The target is small ribosomal subunit protein bS6 from Chloroflexota, or possibly one domain of it. The site lies mainly on its beta strands, where exposed hydrophobic side chains are bordered by arginines, and the binder is a nanobody.

Target sequence: MNGANERQYELVYILRPQLDEAGINSFDARLCEAITAQGGHDIATELWGKRTLAYPINRQYEGYYILHRFQMPPTGTEEVERLLRYSEDVMRFLLMRRDE

Starting nanobody: QVQLVESGGGLVQAGGSLRLSCAASGRTSSIKTYGWYRQAPGKQRELVAAITSQGSTGYGDFVKGRFTISRGNAKNTVYLQMNSLSVEDTAVYYCAAISYVVIFGEILDGDKYDYWGQGTQVTVSS

Folding the sequences together gives this model.
């Protein structure tokens, strides 16, 4: 059973503030597809909307926050992080692994 | 009501390792998240690593597997093991803490950290 090798993840990522709703939804759909392709499942999503950043990123003082909670084999983290790292729309991200 | 004191900084050659420690005192049972931040001259403060009271960990993208955050057995000490250091890691490193249960996404938001240490200098020479 592959579930014994799964971990619980919490992901927050911040999209550039110039994106419209369609751009946000399109990127998030691609990200969720990548998570699923890596064996991720039970994705719970929270859309926080545009929020003020504590520190500017590339001279941006705002960004769209999206949060996901999901289960996935840890072998999938590299691909999920690669997609986030190389997207022009992603200003910052943090992937937390739960070690309960 | 919580004090954070960092130690373990110093001068190290590129490729070397350092272990930072953060000793927490006072009302530490209320702390939900510890974080390590760093700030290089002329740069913004950035999250290096975070660890929650339940043991979840996360790292800034620039860490690339080189650093490990952990808690001591007494849970009042937080460590940052830094390996494969490069000149770009030169910065003041700060321990910080959140005493309230915040929504997970706020771990990235430095304004949500209630307590900050005074910082410890890490200098990596080439």
């Amino acid at each position: 059973m592959n579930g014994a090798n799964e971990r619980q993840y919490e992901l927050v990522y911040i999209l550039r503030p110039q994106l419209d709703e369609a751009g946000i939804n399109s990127f998030d759909a691609r990200l969720c597809e990548a998570i699923t392709a890596q064996g991720g499942h039970d994705i719970a999503t929270e859309l926080w909307g545009k929020r003020t950043l504590a520190y500017p990123i590339n001279r941006q003082y705002e960004g769209y926050y999206i949060l996901h909670r999901f289960q996935m084999p840890p072998t999938g983290t590299e691909e999920v992080e690669r997609l986030l790292r190389y997207s022009e729309d992603v200003m910052r991200f943090l992937l937390m692994r739960r070690d309960e | 009501q919580v004090q954070l004191v960092e130690s373990g900084g110093g001068l190290v050659q590129a490729g070397g390792s350092l272990r930072l420690s953060c000793a927490a005192s006072g009302r530490t049972s209320s702390i939900k998240t510890y974080g390590w931040y760093r700030q290089a001259p002329g740069k913004q403060r950035e999250l290096v690593a975070a660890i929650t009271s339940q043991g979840s960990t996360g790292y800034g993208d620039f860490v690339k597997g080189r650093f490990t955050i952990s808690r001591g057995n007494a849970k009042n000490t937080v460590y940052l093991q830094m390996n494969s250091l490069s000149v770009e890691d030169t910065a003041v490193y700060y321990c910080a803490a959140i005493s309230y249960v915040v929504i997970f996404g706020e771990i990235l938001d430095g304004d949500k950290y209630d307590y900050w240490g005074q910082g410890t200098q890490v200098t990596v020479s080439s």

All structures and binding outcomes here are computer predictions, not measurements. Numbering runs sequentially along each chain rather than following an antibody scheme, and every mutation is in the nanobody.

## Round 1: Y59W

Does Y59W compromise recognition of the target?

Yes, predicted recognition suffers. In CDR2, Y59 only grazes target L94 and L95, and with tryptophan there the nanobody has no reliable pose. The larger ring may not fit, so the starting design remains the running best.

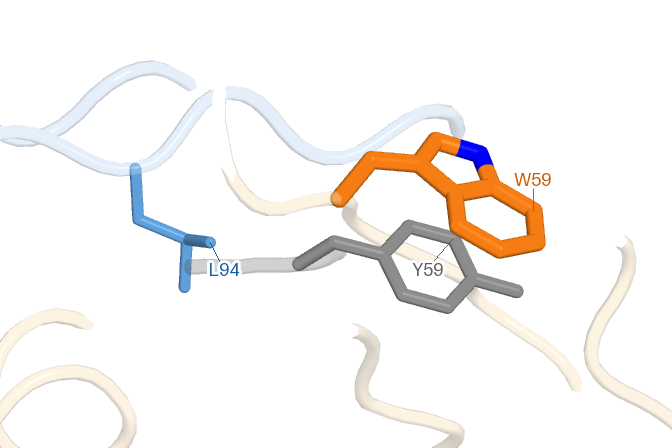
Y59W near target L94, with the old side chain gray, the new one orange and the target blue. Only one of the repeated predictions is pictured each time, with dashes for its possible hydrogen bonds; some don't hold up in repeat predictions, and the text doesn't count them.

## Round 2: I107F

What does I107F do to the interaction with the target?

It loosens the predicted interaction and is dropped. CDR3 residue I107 rests against target L94, whereas the variant cannot be placed with confidence. Both side chains are hydrophobic, which suggests a problem of size or shape.

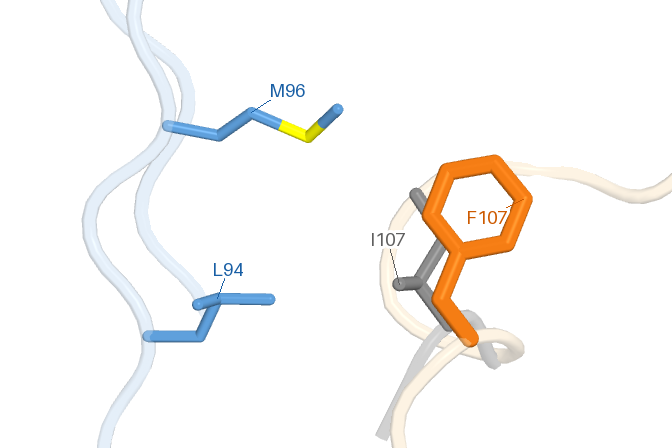
I107F beside target L94 and M96.

## Round 3: G58A

How does the G58A variant stack up against the running best on binding?

It is predicted to fall behind. G58 in CDR2 lightly touches target L94, L95 and M96, and adding a methyl group leaves the pose uncertain. Glycine, which stays, may allow a close approach or a backbone shape that alanine disfavors.

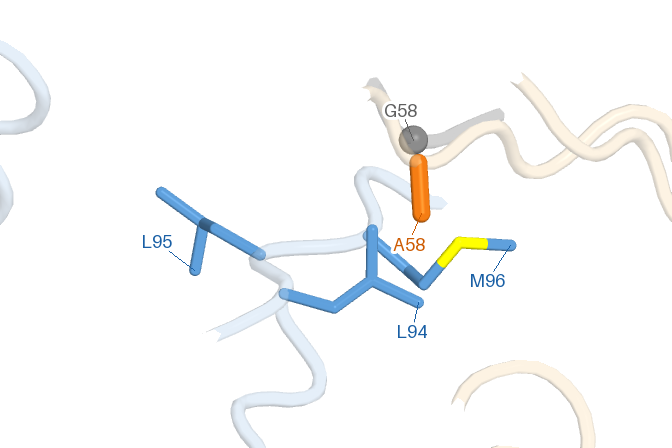
G58A laid onto the earlier design's pose, with target L94, L95 and M96.

## Round 4: Q54W

Does Q54W compromise recognition of the target?

Yes, the predicted loss is large. CDR2 residue Q54 just brushes target R98 and D99, and the variant finds no convincing pose. A bulky ring may suit this charged edge poorly, and the flexible, polar glutamine is retained.

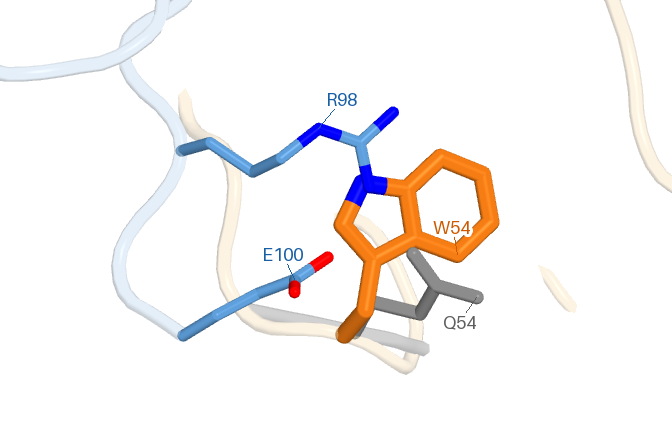
Q54W laid onto the earlier design's pose, near target R98 and E100.

## Round 5: E106L

What does E106L do to the interaction?

It weakens the modelled interaction and is set aside. In CDR3, E106 lies against target W48 and forms a salt bridge with target R51. Leucine cannot supply that charge pairing, which may be why the variant lacks a dependable pose.

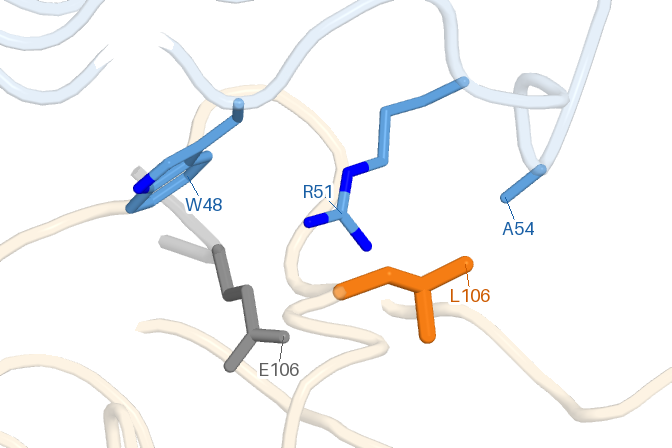
E106L with target W48, R51 and A54.

## Round 6: E106I

How does E106I compare with the running best on binding?

It trails in the prediction, with no trustworthy pose. Isoleucine, like leucine, replaces the acid facing target R51 with hydrocarbon. Their shared outcome suggests that a greasy side chain beside target W48 cannot make up for the salt bridge, and glutamate stays.

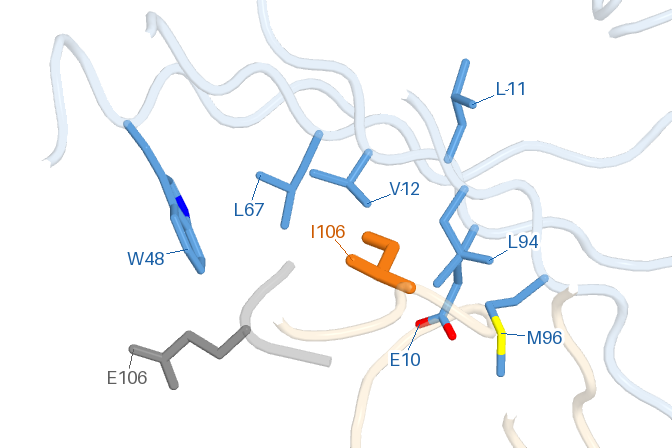
E106I laid onto the earlier design's pose, with target residues including V12, W48 and L67.

## Round 7: G110E

Does G110E compromise recognition of the target?

No, predicted recognition improves, and this becomes the running best. G110 in CDR3 scarcely reaches target A54 and Y55, but glutamate provides a side chain that settles against the Y55 ring. Neighboring binder residue D109 also gains a hydrogen bond to target Y65, so the benefit may be partly indirect.

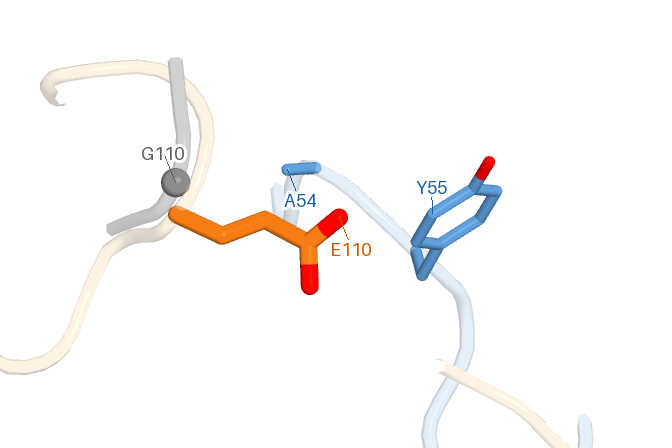
G110E beside target A54 and Y55.

## Round 8: T57Y

What does T57Y do to the interaction?

It tightens the predicted interaction and is carried forward. T57 in CDR2 makes a backbone-to-backbone hydrogen bond with target R97. Tyrosine keeps that bond, lies against target R97 and D99, and hydrogen bonds to D99. Its longer reach and polar tip appear to suit this charged stretch.

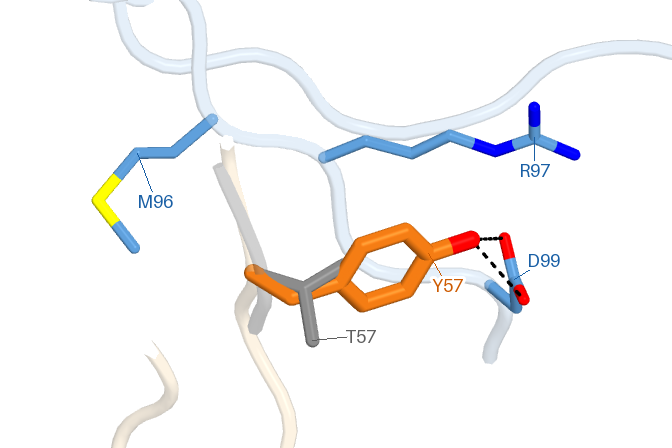
T57Y with target M96, R97 and D99.

## Round 9: Y59M

How does Y59M stack up against the running best?

It is far behind in predicted binding, so tyrosine stays. The light contact with target L94 and L95 gives way to an uncertain pose. So little contact does not explain the loss, though the ring may help support the nanobody's own structure.

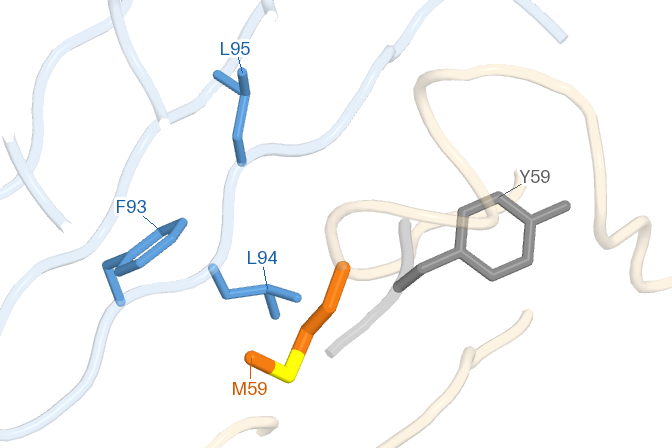
Y59M near target F93, L94 and L95.

## Round 10: I107W

Does I107W compromise recognition of the target?

Yes, computed recognition drops sharply, and isoleucine is kept. In the running best, I107 contacts target L94 and M96, and tryptophan reaches target V12 as well. However, binder F104 loses target L11, while binder E106 loses both target W48 and its salt bridge to target R51. The big ring seems to displace the rest of CDR3.

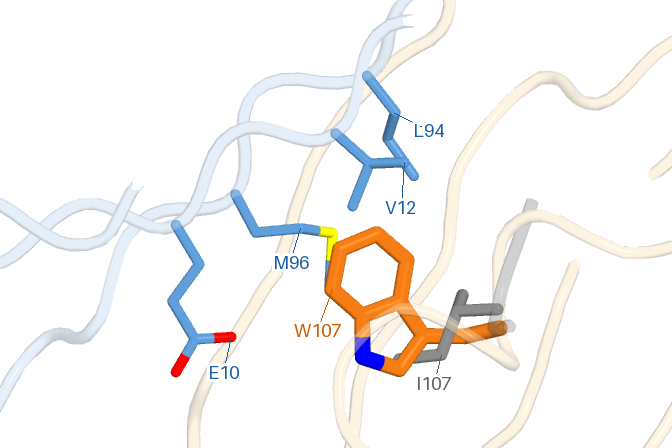
I107W among target E10, V12, L94 and M96.

## Round 11: I103G

What does I103G do to the interaction?

It greatly tightens the modelled interaction, giving a new running best. CDR3 residue I103 leans on target W48, which glycine hardly touches. Elsewhere, binder S56 gains a hydrogen bond to target E10, and framework Q44 loses one to the backbone of target P56. The reduced local packing does not explain the gain, but glycine may let the loop settle more favorably.

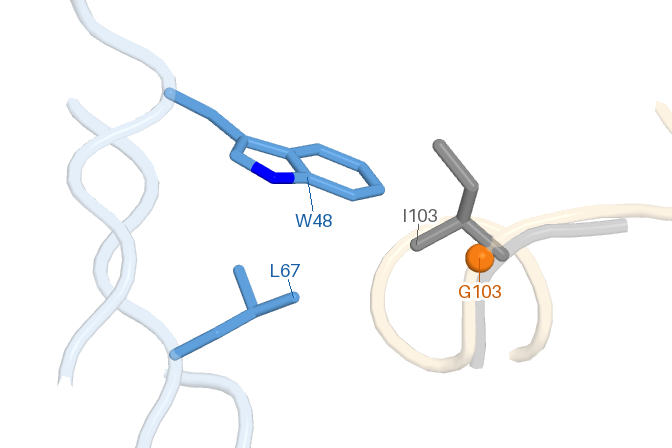
I103G near target W48 and L67.

## Round 12: E110L

How does E110L fare against the running best on binding?

The two are predicted to be roughly level, so glutamate remains. Binder E110 now both touches target Y55 and hydrogen bonds to it. Leucine keeps only the packing, which suggests the bond is dispensable.

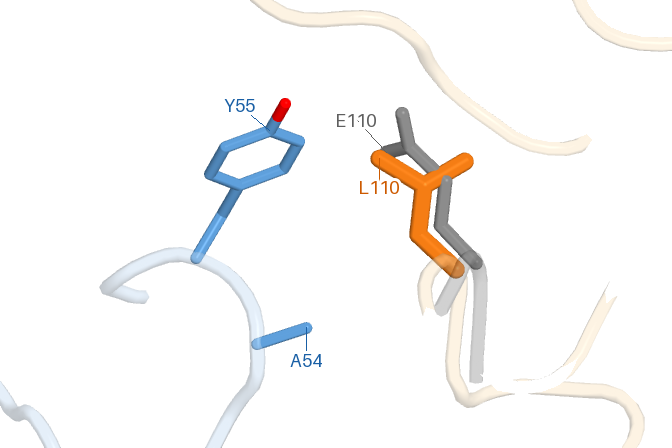
E110L beside target A54 and Y55.

## Round 13: E110W

Does E110W compromise recognition of the target?

No, predicted recognition is essentially unaffected, and the running best stands. Tryptophan also gives up the hydrogen bond while resting on target Y55. This position seems to accept quite different side chains that reach the ring.

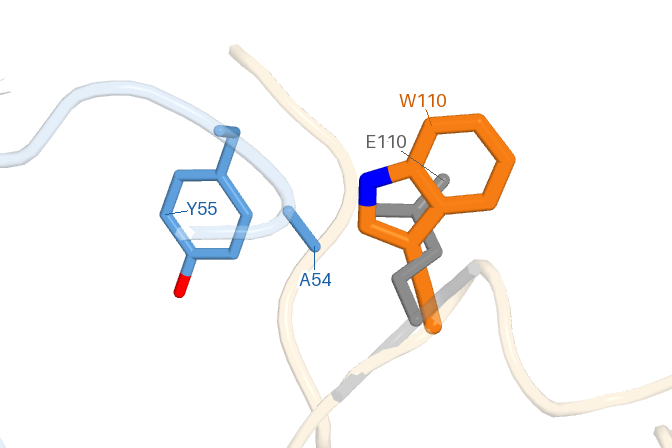
E110W with target A54 and Y55.

## Round 14: Y59F

What does Y59F do to the interaction?

Nothing notable; the predicted interaction holds, and the running best keeps tyrosine. Phenylalanine skims target L94 and L95 just as tyrosine does. Given the losses with tryptophan and methionine, a six-membered aromatic ring appears to matter more than the hydroxyl.

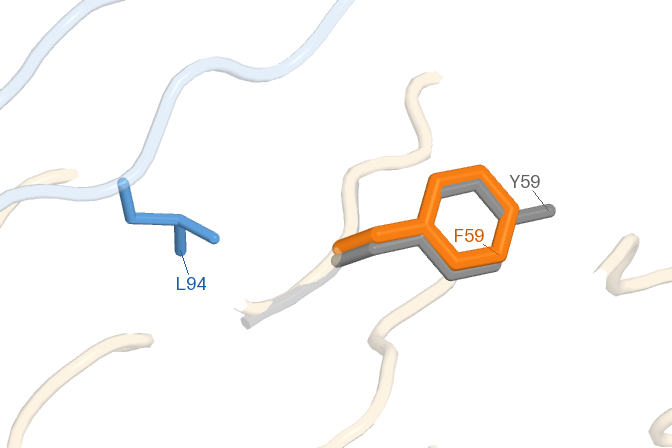
Y59F near target L94.

## Round 15: L108W

How does L108W stack up against the running best?

It falls far behind on computed binding and is discarded. In CDR3, L108 nestles among target V12, I14, R92, F93 and L94, while the variant has no credible pose. This largely hydrophobic patch probably has room for leucine but not for tryptophan.

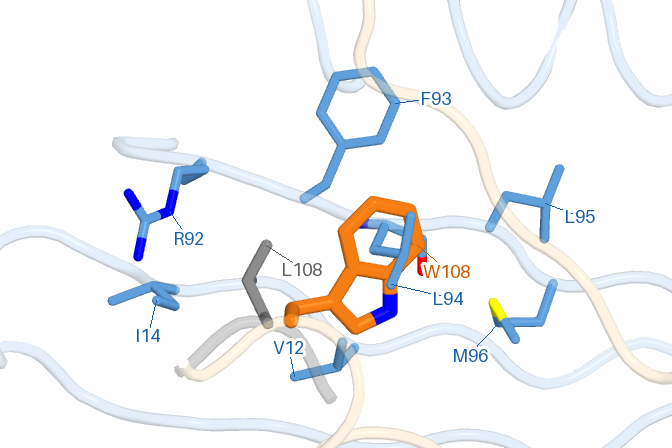
L108W laid onto the earlier design's pose, with target residues including V12, I14, R92, F93 and L94.

## Round 16: S56L

Does S56L compromise recognition of the target?

Yes, predicted recognition is badly compromised, so serine stays. S56 in CDR2 hydrogen bonds to target E10 and touches target M96. Leucine contacts target E10, M96 and R98 but cannot make that bond. Binder G55 gains a backbone hydrogen bond with target D99, while binder Y57 loses its bond to D99. The new contacts apparently fail to repay the lost polar ones.

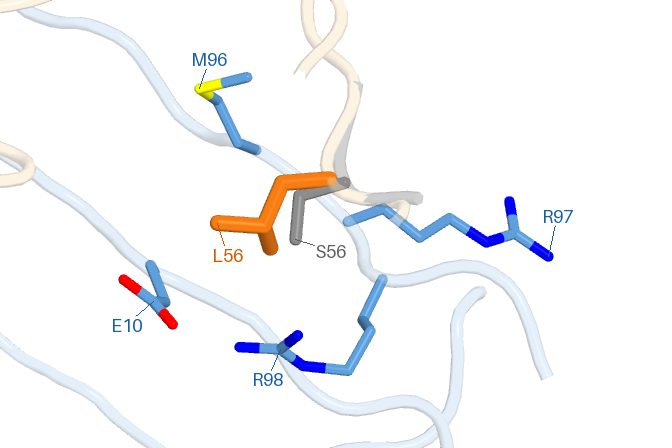
S56L among target E10, M96, R97 and R98.

## Round 17: Y57T

What does Y57T do to the interaction?

It loosens the predicted interaction, and tyrosine is retained. Threonine preserves the backbone bond to target R97 but gives up the packing against target R97 and D99 and the hydrogen bond to D99. Binder S56 also loses its bond to target E10, suggesting that tyrosine helps position its neighbor.

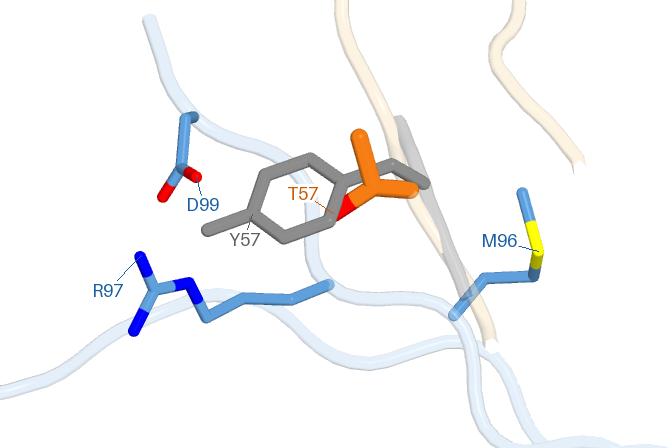
Y57T with target M96, R97 and D99.

## What the target wants

The best design overall carries T57Y, I103G and G110E, and is predicted to bind far better than the start, with a confidently modelled interface.

Final nanobody: QVQLVESGGGLVQAGGSLRLSCAASGRTSSIKTYGWYRQAPGKQRELVAAITSQGSYGYGDFVKGRFTISRGNAKNTVYLQMNSLSVEDTAVYYCAAISYVVGFGEILDEDKYDYWGQGTQVTVSS

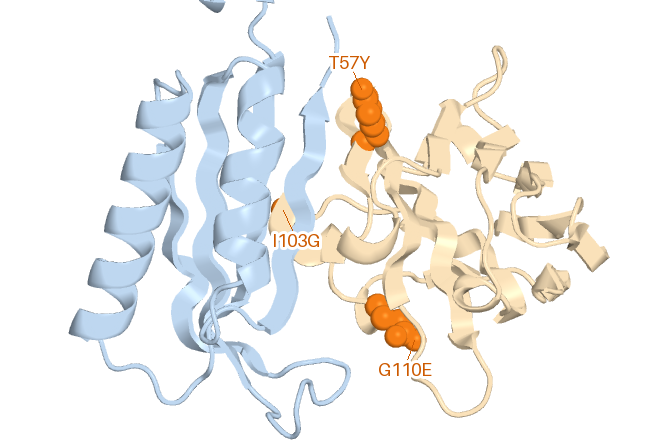
The whole final complex, with the target pale blue, the binder pale orange and the side chains that differ from the start as orange spheres.

The predictions favor a closely fitted hydrophobic center. Binder F104, I107 and L108 cover the strands around target V12 and L94, with aliphatic side chains preferred to the aromatics tried at 107 and 108. Binder L47 and A50 add contact with target L94 and M96, although they, like F104, are not varied here.

Around that center, the favored design matches polar groups. Binder E106 and D109 pair with target R51, and binder D61 with target R85. A small hydroxyl side chain at binder position 56 meets target E10, and tyrosine at 57 reaches target R97 and D99. The predictions also favor glycine at binder positions 58 and 103, tyrosine or phenylalanine at 59, and a side chain at 110 that reaches target Y55.

They argue against tryptophan at binder positions 54, 59, 107 and 108, and against trading the polar contacts at 56 and 106 for hydrocarbon.